# Side-chain replacements in a minibinder against ribosome-binding factor A

The target was ribosome-binding factor A from the Bacteroidota/Chlorobiota group: MNGCAVSLRSERVASVIKEEVGQLFQRRFSMEEFGFMTVTEVRMTPDLRQARIFVSVFGDDARKKKSLTLLEEQKQVVRSTIGRAVRLRFTPEIMFVLDDTMDRAMNLEAIFKKIHDEERSRSEDDDSTS

The starting design was a minibinder of 75 residues: SKEALEEMTREIIRIFEKILEVAEEVDLRVFEISHMHVDRVKNRLMKMSGMEELVRQLIKLKKRLERAIEKKENQ

Predicted starting complex, target first:
Amino acid sequence: MNGCAVSLRSERVASVIKEEVGQLFQRRFSMEEFGFMTVTEVRMTPDLRQARIFVSVFGDDARKKKSLTLLEEQKQVVRSTIGRAVRLRFTPEIMFVLDDTMDRAMNLEAIFKKIHDEERSRSEDDDSTS
Amino acid sequence: SKEALEEMTREIIRIFEKILEVAEEVDLRVFEISHMHVDRVKNRLMKMSGMEELVRQLIKLKKRLERAIEKKENQ
Repeated sequence: MNGCAVSLRSERVASVIKEEVGQLFQRRFSMEEFGFMTVTEVRMTPDLRQARIFVSVFGDDARKKKSLTLLEEQKQVVRSTIGRAVRLRFTPEIMFVLDDTMDRAMNLEAIFKKIHDEERSRSEDDDSTS
Repeated sequence: SKEALEEMTREIIRIFEKILEVAEEVDLRVFEISHMHVDRVKNRLMKMSGMEELVRQLIKLKKRLERAIEKKENQ
């Protein structure tokens, strides 16, 4: 009972934060300067004191690092936006986390290339050539 | 610049089309995140003039992603 009620409240707060931070990204953080960032998920600790904000960033590793660095410099703006959007006794501390889900998906293409290259390499050991 | 945004958008479309080509090996979450990205780019470009072709492509891609999500959810 209590665990279910806390989980539901945490999910509701996370959903509000996700929407509000997403709108903030659209309004304030230009694609040209910050790169293409999308808030993909927000996870709250059960006590609602910490929020992990997952962010997907398109681009190579250099772009990702730059985008996250710029976003970290805006942490107080993001936290203030959250404080105004949620009615909690204390505004949660926030942490930005790179969401690498899309990178793993794009790695499927790299996996296929590795399989193709392995077929060339192992043609002397195996017969999986088709 | 507008040209840079167009190039980024075309790259995004190409990537998501590749993801749809390997749909059975892709988790539902990947399609959900892809859909979020496409929707945000589409909404940004809809506010700009001269982006109508890319917006049209993004609308089509969004629909394909929605079908992929529905298909995964019905399994």

The site combined a hydrophobic surface, formed by target M31, F36, F58 and M102, with the polar strand residues T38, T40, E41 and S56. The binder's first helix lay against the hydrophobic surface, while its second helix reached both regions. All structures and binding effects described here were predicted by computation, and none was measured. Each mutant was made from, and compared with, the current lead, meaning the best design up to that point.

## The binder's loop

The first mutant carried E25→N, at a loop glutamate that had no stable contact with the target. The prediction was that binding would remain about the same. Asparagine found no partner either, which suggested that the negative charge mattered little, and the starting design remained the current lead.

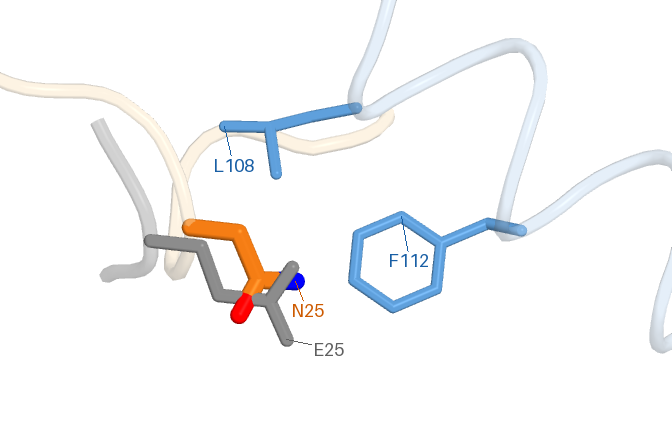
Binder E25→N near target L108 and F112, with the old side chain in gray, the new one in orange and target residues in blue. Here and below, any dashes link polar atoms that lie close in one sampled model; only those that persist from model to model count as bonds in the text.

The replacement E25→K reversed the charge of the same unengaged glutamate. It amounted to a neutral change in predicted binding and was not retained. Lysine made no lasting contact, and although binder R14 and K18 now met target I115 and I111, respectively, this brought no evident benefit.

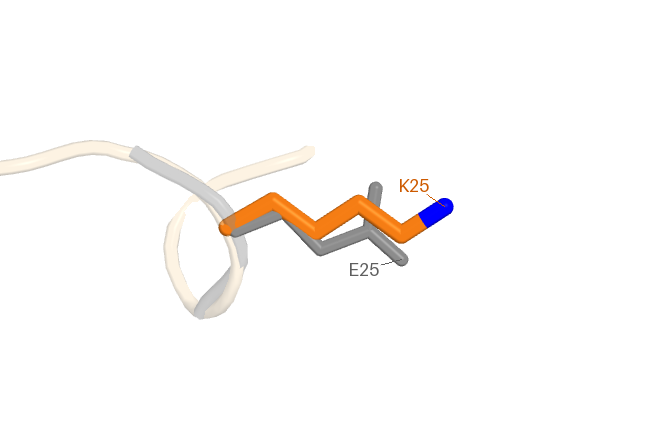
Binder E25→K, with the old binder laid onto the new pose and no target residue close enough to be drawn.

## The surface around target M102

In the second helix, I33→L altered an isoleucine that rested against target T40, T101 and M102. The mutant showed poorer predicted binding and was set aside. It could not be placed on the target with confidence. Since the two side chains are isomers, the site probably depended on the shape of isoleucine as well as its hydrophobicity.

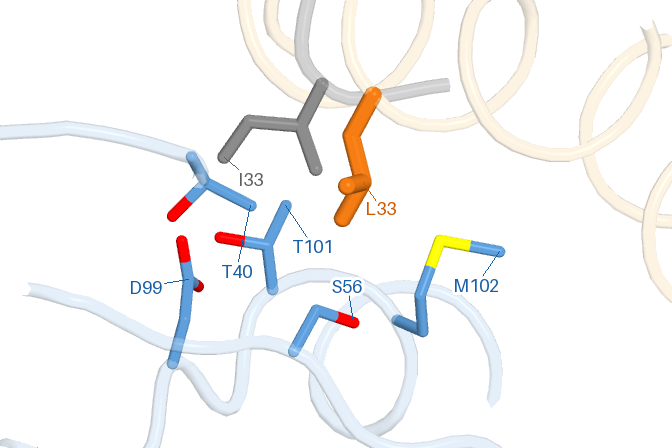
Binder I33→L among target T40, S56, D99, T101 and M102.

In the first helix, F16→Y added a hydroxyl to a ring in contact with target F58 and M102. Binding was predicted to weaken, so phenylalanine stayed. No reliable bound structure emerged, but burying a polar group without a hydrogen-bond partner would plausibly be costly here.

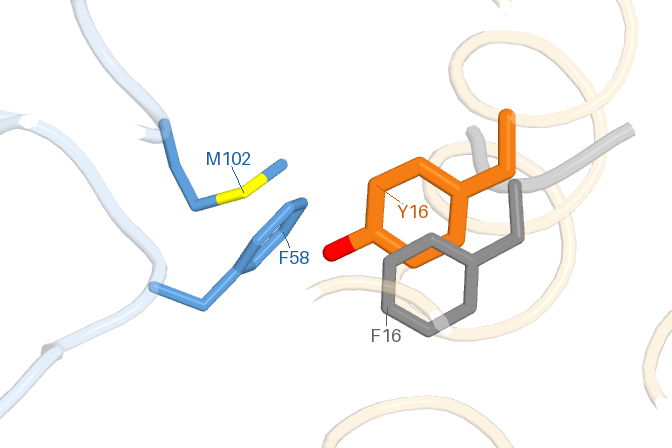
Binder F16→Y beside target F58 and M102.

One turn further along, I19→Y enlarged a residue that only grazed target M102. This counted as an upgrade to predicted binding, and the mutant became the current lead. Tyrosine lay against target M102 and A105 and hydrogen-bonded to the backbone of M106, so its longer reach and polar tip probably both helped. Elsewhere, binder R40 shifted from target G22 to F25 and M31.

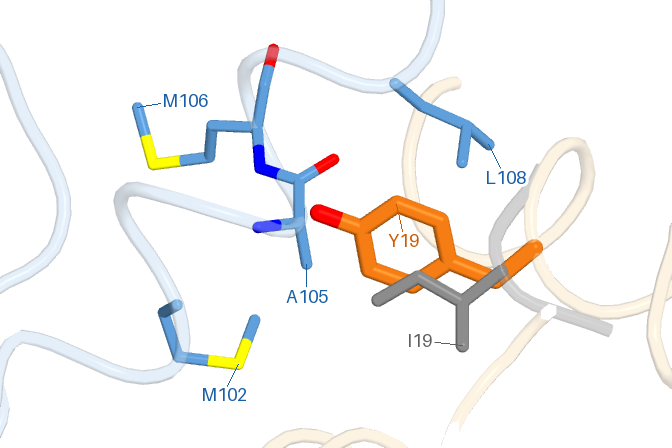
Binder I19→Y with target M102, A105, M106 and L108.

## The periphery and the centre of the site

The replacement E25→W put a large aromatic group in the loop, where the glutamate now brushed target F112. The mutant showed essentially unchanged binding in the model and was not kept. Tryptophan reached target I111 and K114, but binder Y19 lost its packing against target M102, which may have offset any gain.

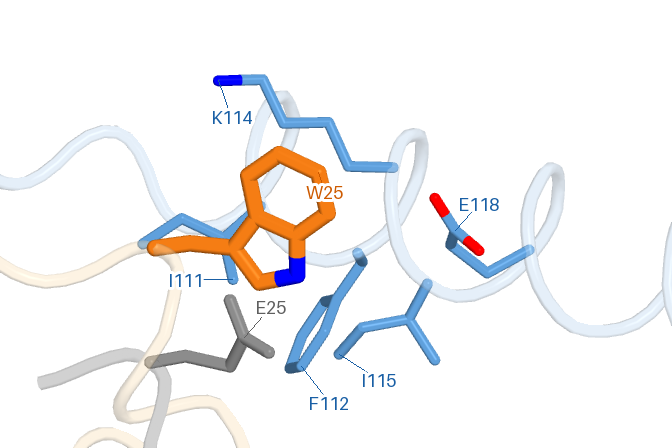
Binder E25→W with target I111, F112, K114, I115 and E118.

In the second helix, H37→N replaced a histidine that both packed against and hydrogen-bonded to target T38 and S56. The computed effect was a severe weakening of binding, and histidine was retained. The mutant had no dependable bound arrangement. Asparagine can also form hydrogen bonds, but it presumably lacked the reach and ring surface needed to engage both residues.

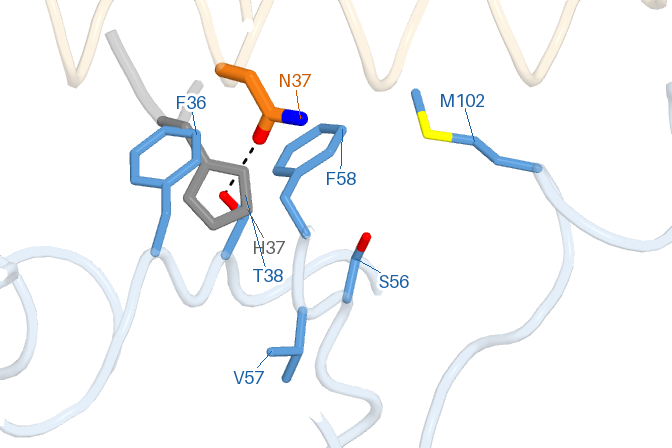
Binder H37→N facing target F36, T38, S56, V57 and F58.

The replacement V22→L lengthened a loop residue that leaned on target F112. It was neutral for predicted binding and was not adopted. Leucine held no consistent contact, while the backbone of binder R40 gained a hydrogen bond to target Q26. The contact with F112 therefore appeared dispensable.

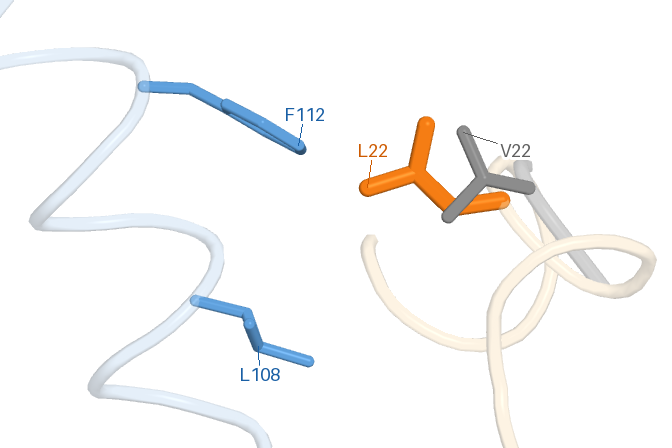
Binder V22→L near target L108 and F112.

With F16→Q, a flexible amide took the place of the ring that, in the current lead, sat against target M102. This mutant showed far poorer predicted binding and was discarded. Its position on the target was uncertain. Together with the tyrosine result, this suggested that an added hydroxyl was unfavorable and that exchanging the whole ring for a polar group was more so.

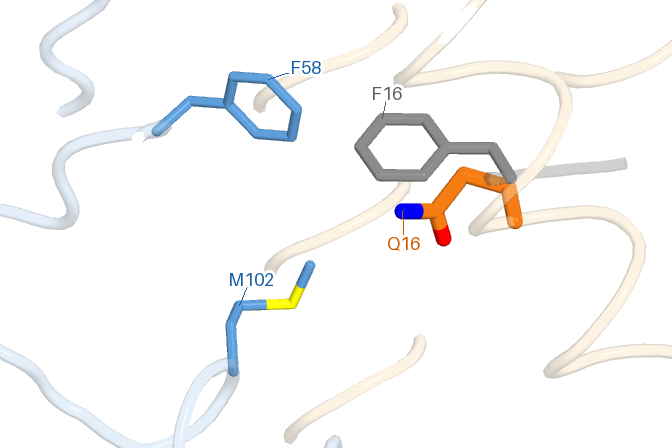
Binder F16→Q beside target F58 and M102.

The replacement E25→D shortened the loop glutamate that lightly touched target F112. Binding was expected to stay much the same, and the current lead stood. Aspartate made no persistent contact, and binder V22 parted from target F112. Four different replacements had now had little effect at binder position 25, consistent with a peripheral role.

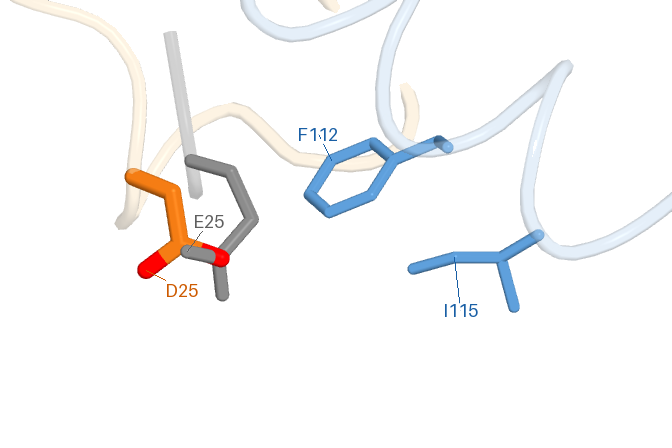
Binder E25→D near target F112 and I115.

## The second helix near target M31

The replacement R40→N removed an arginine that hydrogen-bonded to the backbone of target F25, F29 and M37 and lay along F25, M31 and M37. It represented a large upgrade to predicted binding and joined Y19 in the current lead. Asparagine hydrogen-bonded to target Q26 and T38, and also engaged Q26 through packing and its own backbone. Binder R44 gained packing against target Q26 and a bond to the backbone of F29. A short, neutral amide probably fitted this polar spot better and let the neighbouring arginine settle.

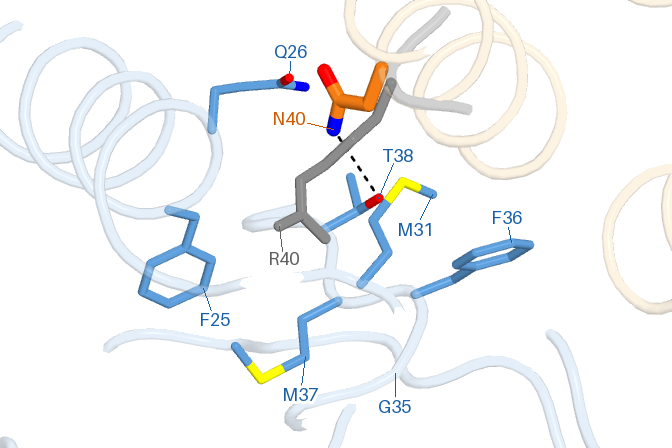
Binder R40→N among target F25, Q26, M31, M37 and T38.

That neighbour was changed in R44→V, the arginine having bonded to the backbone of target Q26 and F29 and rested on Q26 and M31. The mutant showed about the same predicted binding and was not carried forward. Valine kept the packing without the hydrogen bonds. Binder N40 lost its packing and backbone bond to target Q26, while binder Y19 reached target L108. Packing may thus have been sufficient at position 44.

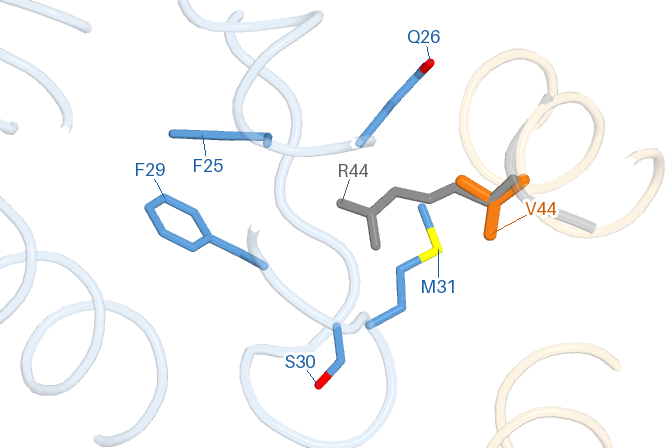
Binder R44→V with target F25, Q26, F29, S30 and M31.

## The first helix over target F36 and F58

The replacement I12→M exchanged an isoleucine lying against target F36 and F58 for an unbranched side chain. It was predicted to strengthen binding and entered the current lead. Methionine touched the same two rings, so the contacts alone did not explain the gain. Its flexibility and polarizable sulfur may have allowed a closer fit.

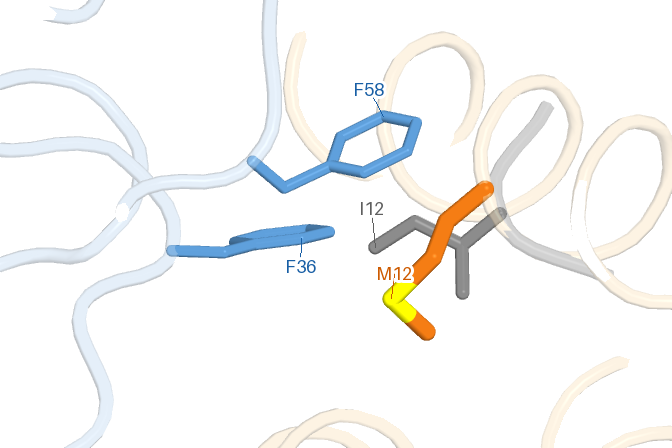
Binder I12→M against target F36 and F58.

Nearby, I15→K introduced a charge at another residue adjoining target F58. The change was computed to be neutral for binding, and isoleucine remained. Lysine preserved that contact and formed a salt bridge with target E109, while binder R44 bonded to the backbone of target F25. The cost of stripping water from the charges may have cancelled the benefit of pairing them.

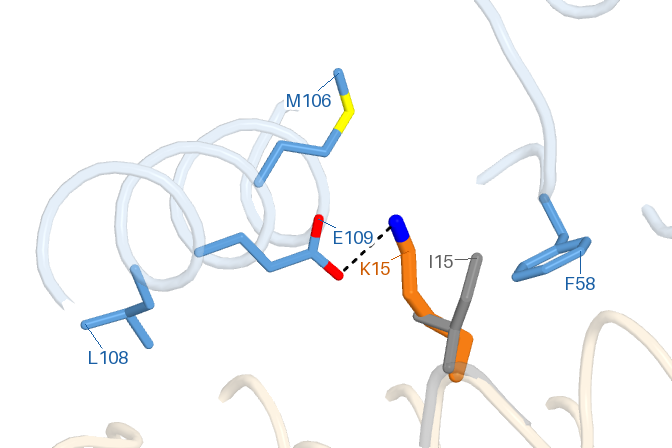
Binder I15→K with target F58, M106, L108 and E109.

## The margins of the interface

In the loop, V26→Y replaced a valine with no regular partner on the target. The mutant showed little change in modelled binding and was not retained. Tyrosine met target A105 and M106, binder I15 reached target I111 and F112, and binder Y19 also reached I111. Why this extra packing brought no advantage was unclear.

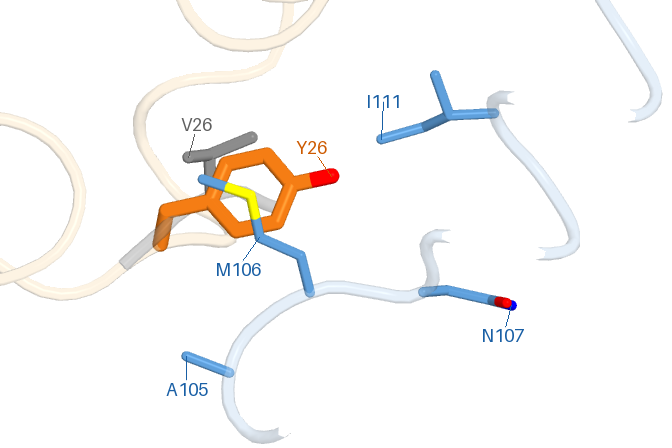
Binder V26→Y with target A105, M106, N107 and I111.

At the start of the first helix, K2→Y altered a lysine in marginal contact with target E32. Binding was predicted to be essentially unaffected, leaving the current lead in place. Tyrosine likewise only skimmed E32, probably because the position lay too far out to contribute.

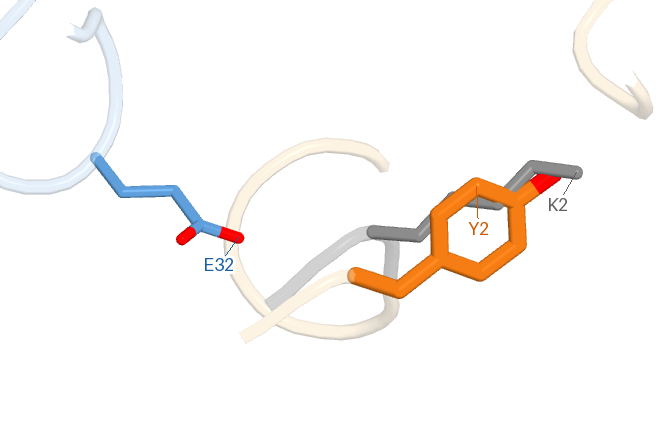
Binder K2→Y near target E32.

In the second helix, R29→H shortened an arginine that bonded to the backbone of target T40 and lay against T101. This replacement was neutral for predicted binding and was not adopted. Histidine lost the bond and scarcely reached T101, suggesting that the arginine's contacts added little overall.

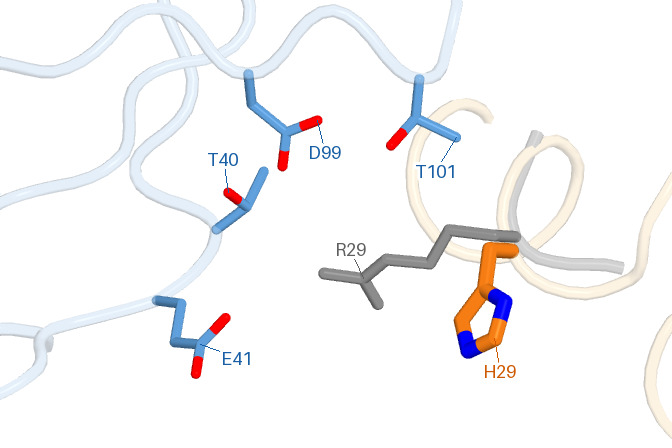
Binder R29→H with target T40, E41, D99 and T101.

## The interface as a whole

The best design carried I12→M, I19→Y and R40→N, had a confidently modelled interface, and was predicted to bind far better than the start. Its sequence was: SKEALEEMTREMIRIFEKYLEVAEEVDLRVFEISHMHVDNVKNRLMKMSGMEELVRQLIKLKKRLERAIEKKENQ

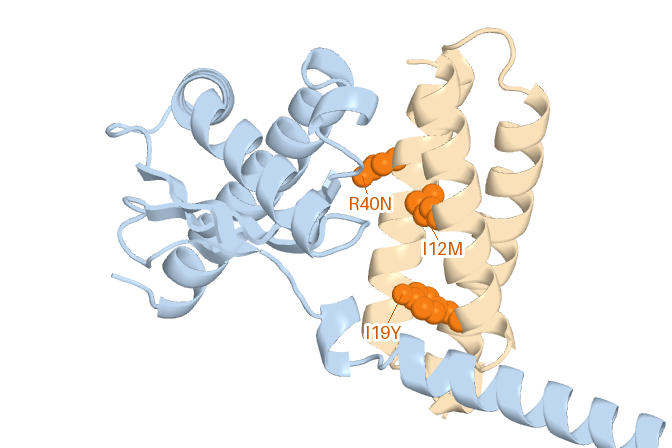
The final complex, with the target in pale blue, the binder in pale orange and the side chains that differ from the start as orange spheres.

The predictions favored a closely fitted hydrophobic face on the binder: flexible methionine at position 12 against target F36 and F58, phenylalanine at 16 against F58 and M102, and isoleucine at 33 against T40, T101 and M102. Tyrosine at 19 extended this face beside target M102. For the polar part of the site, they favored histidine at 37, bonded to target T38 and S56, and a short amide at 40, bonded to target Q26 and T38.

The choices to avoid, by the same predictions, were polar groups at binder position 16, leucine at 33, asparagine at 37 and arginine at 40. Binder positions 2, 15, 22, 25, 26, 29 and 44 tolerated the replacements tried but gained nothing evident, even where new contacts formed. Predicted binding thus appeared to depend more on side-chain fit at the centre of the site than on additional contacts at its edges.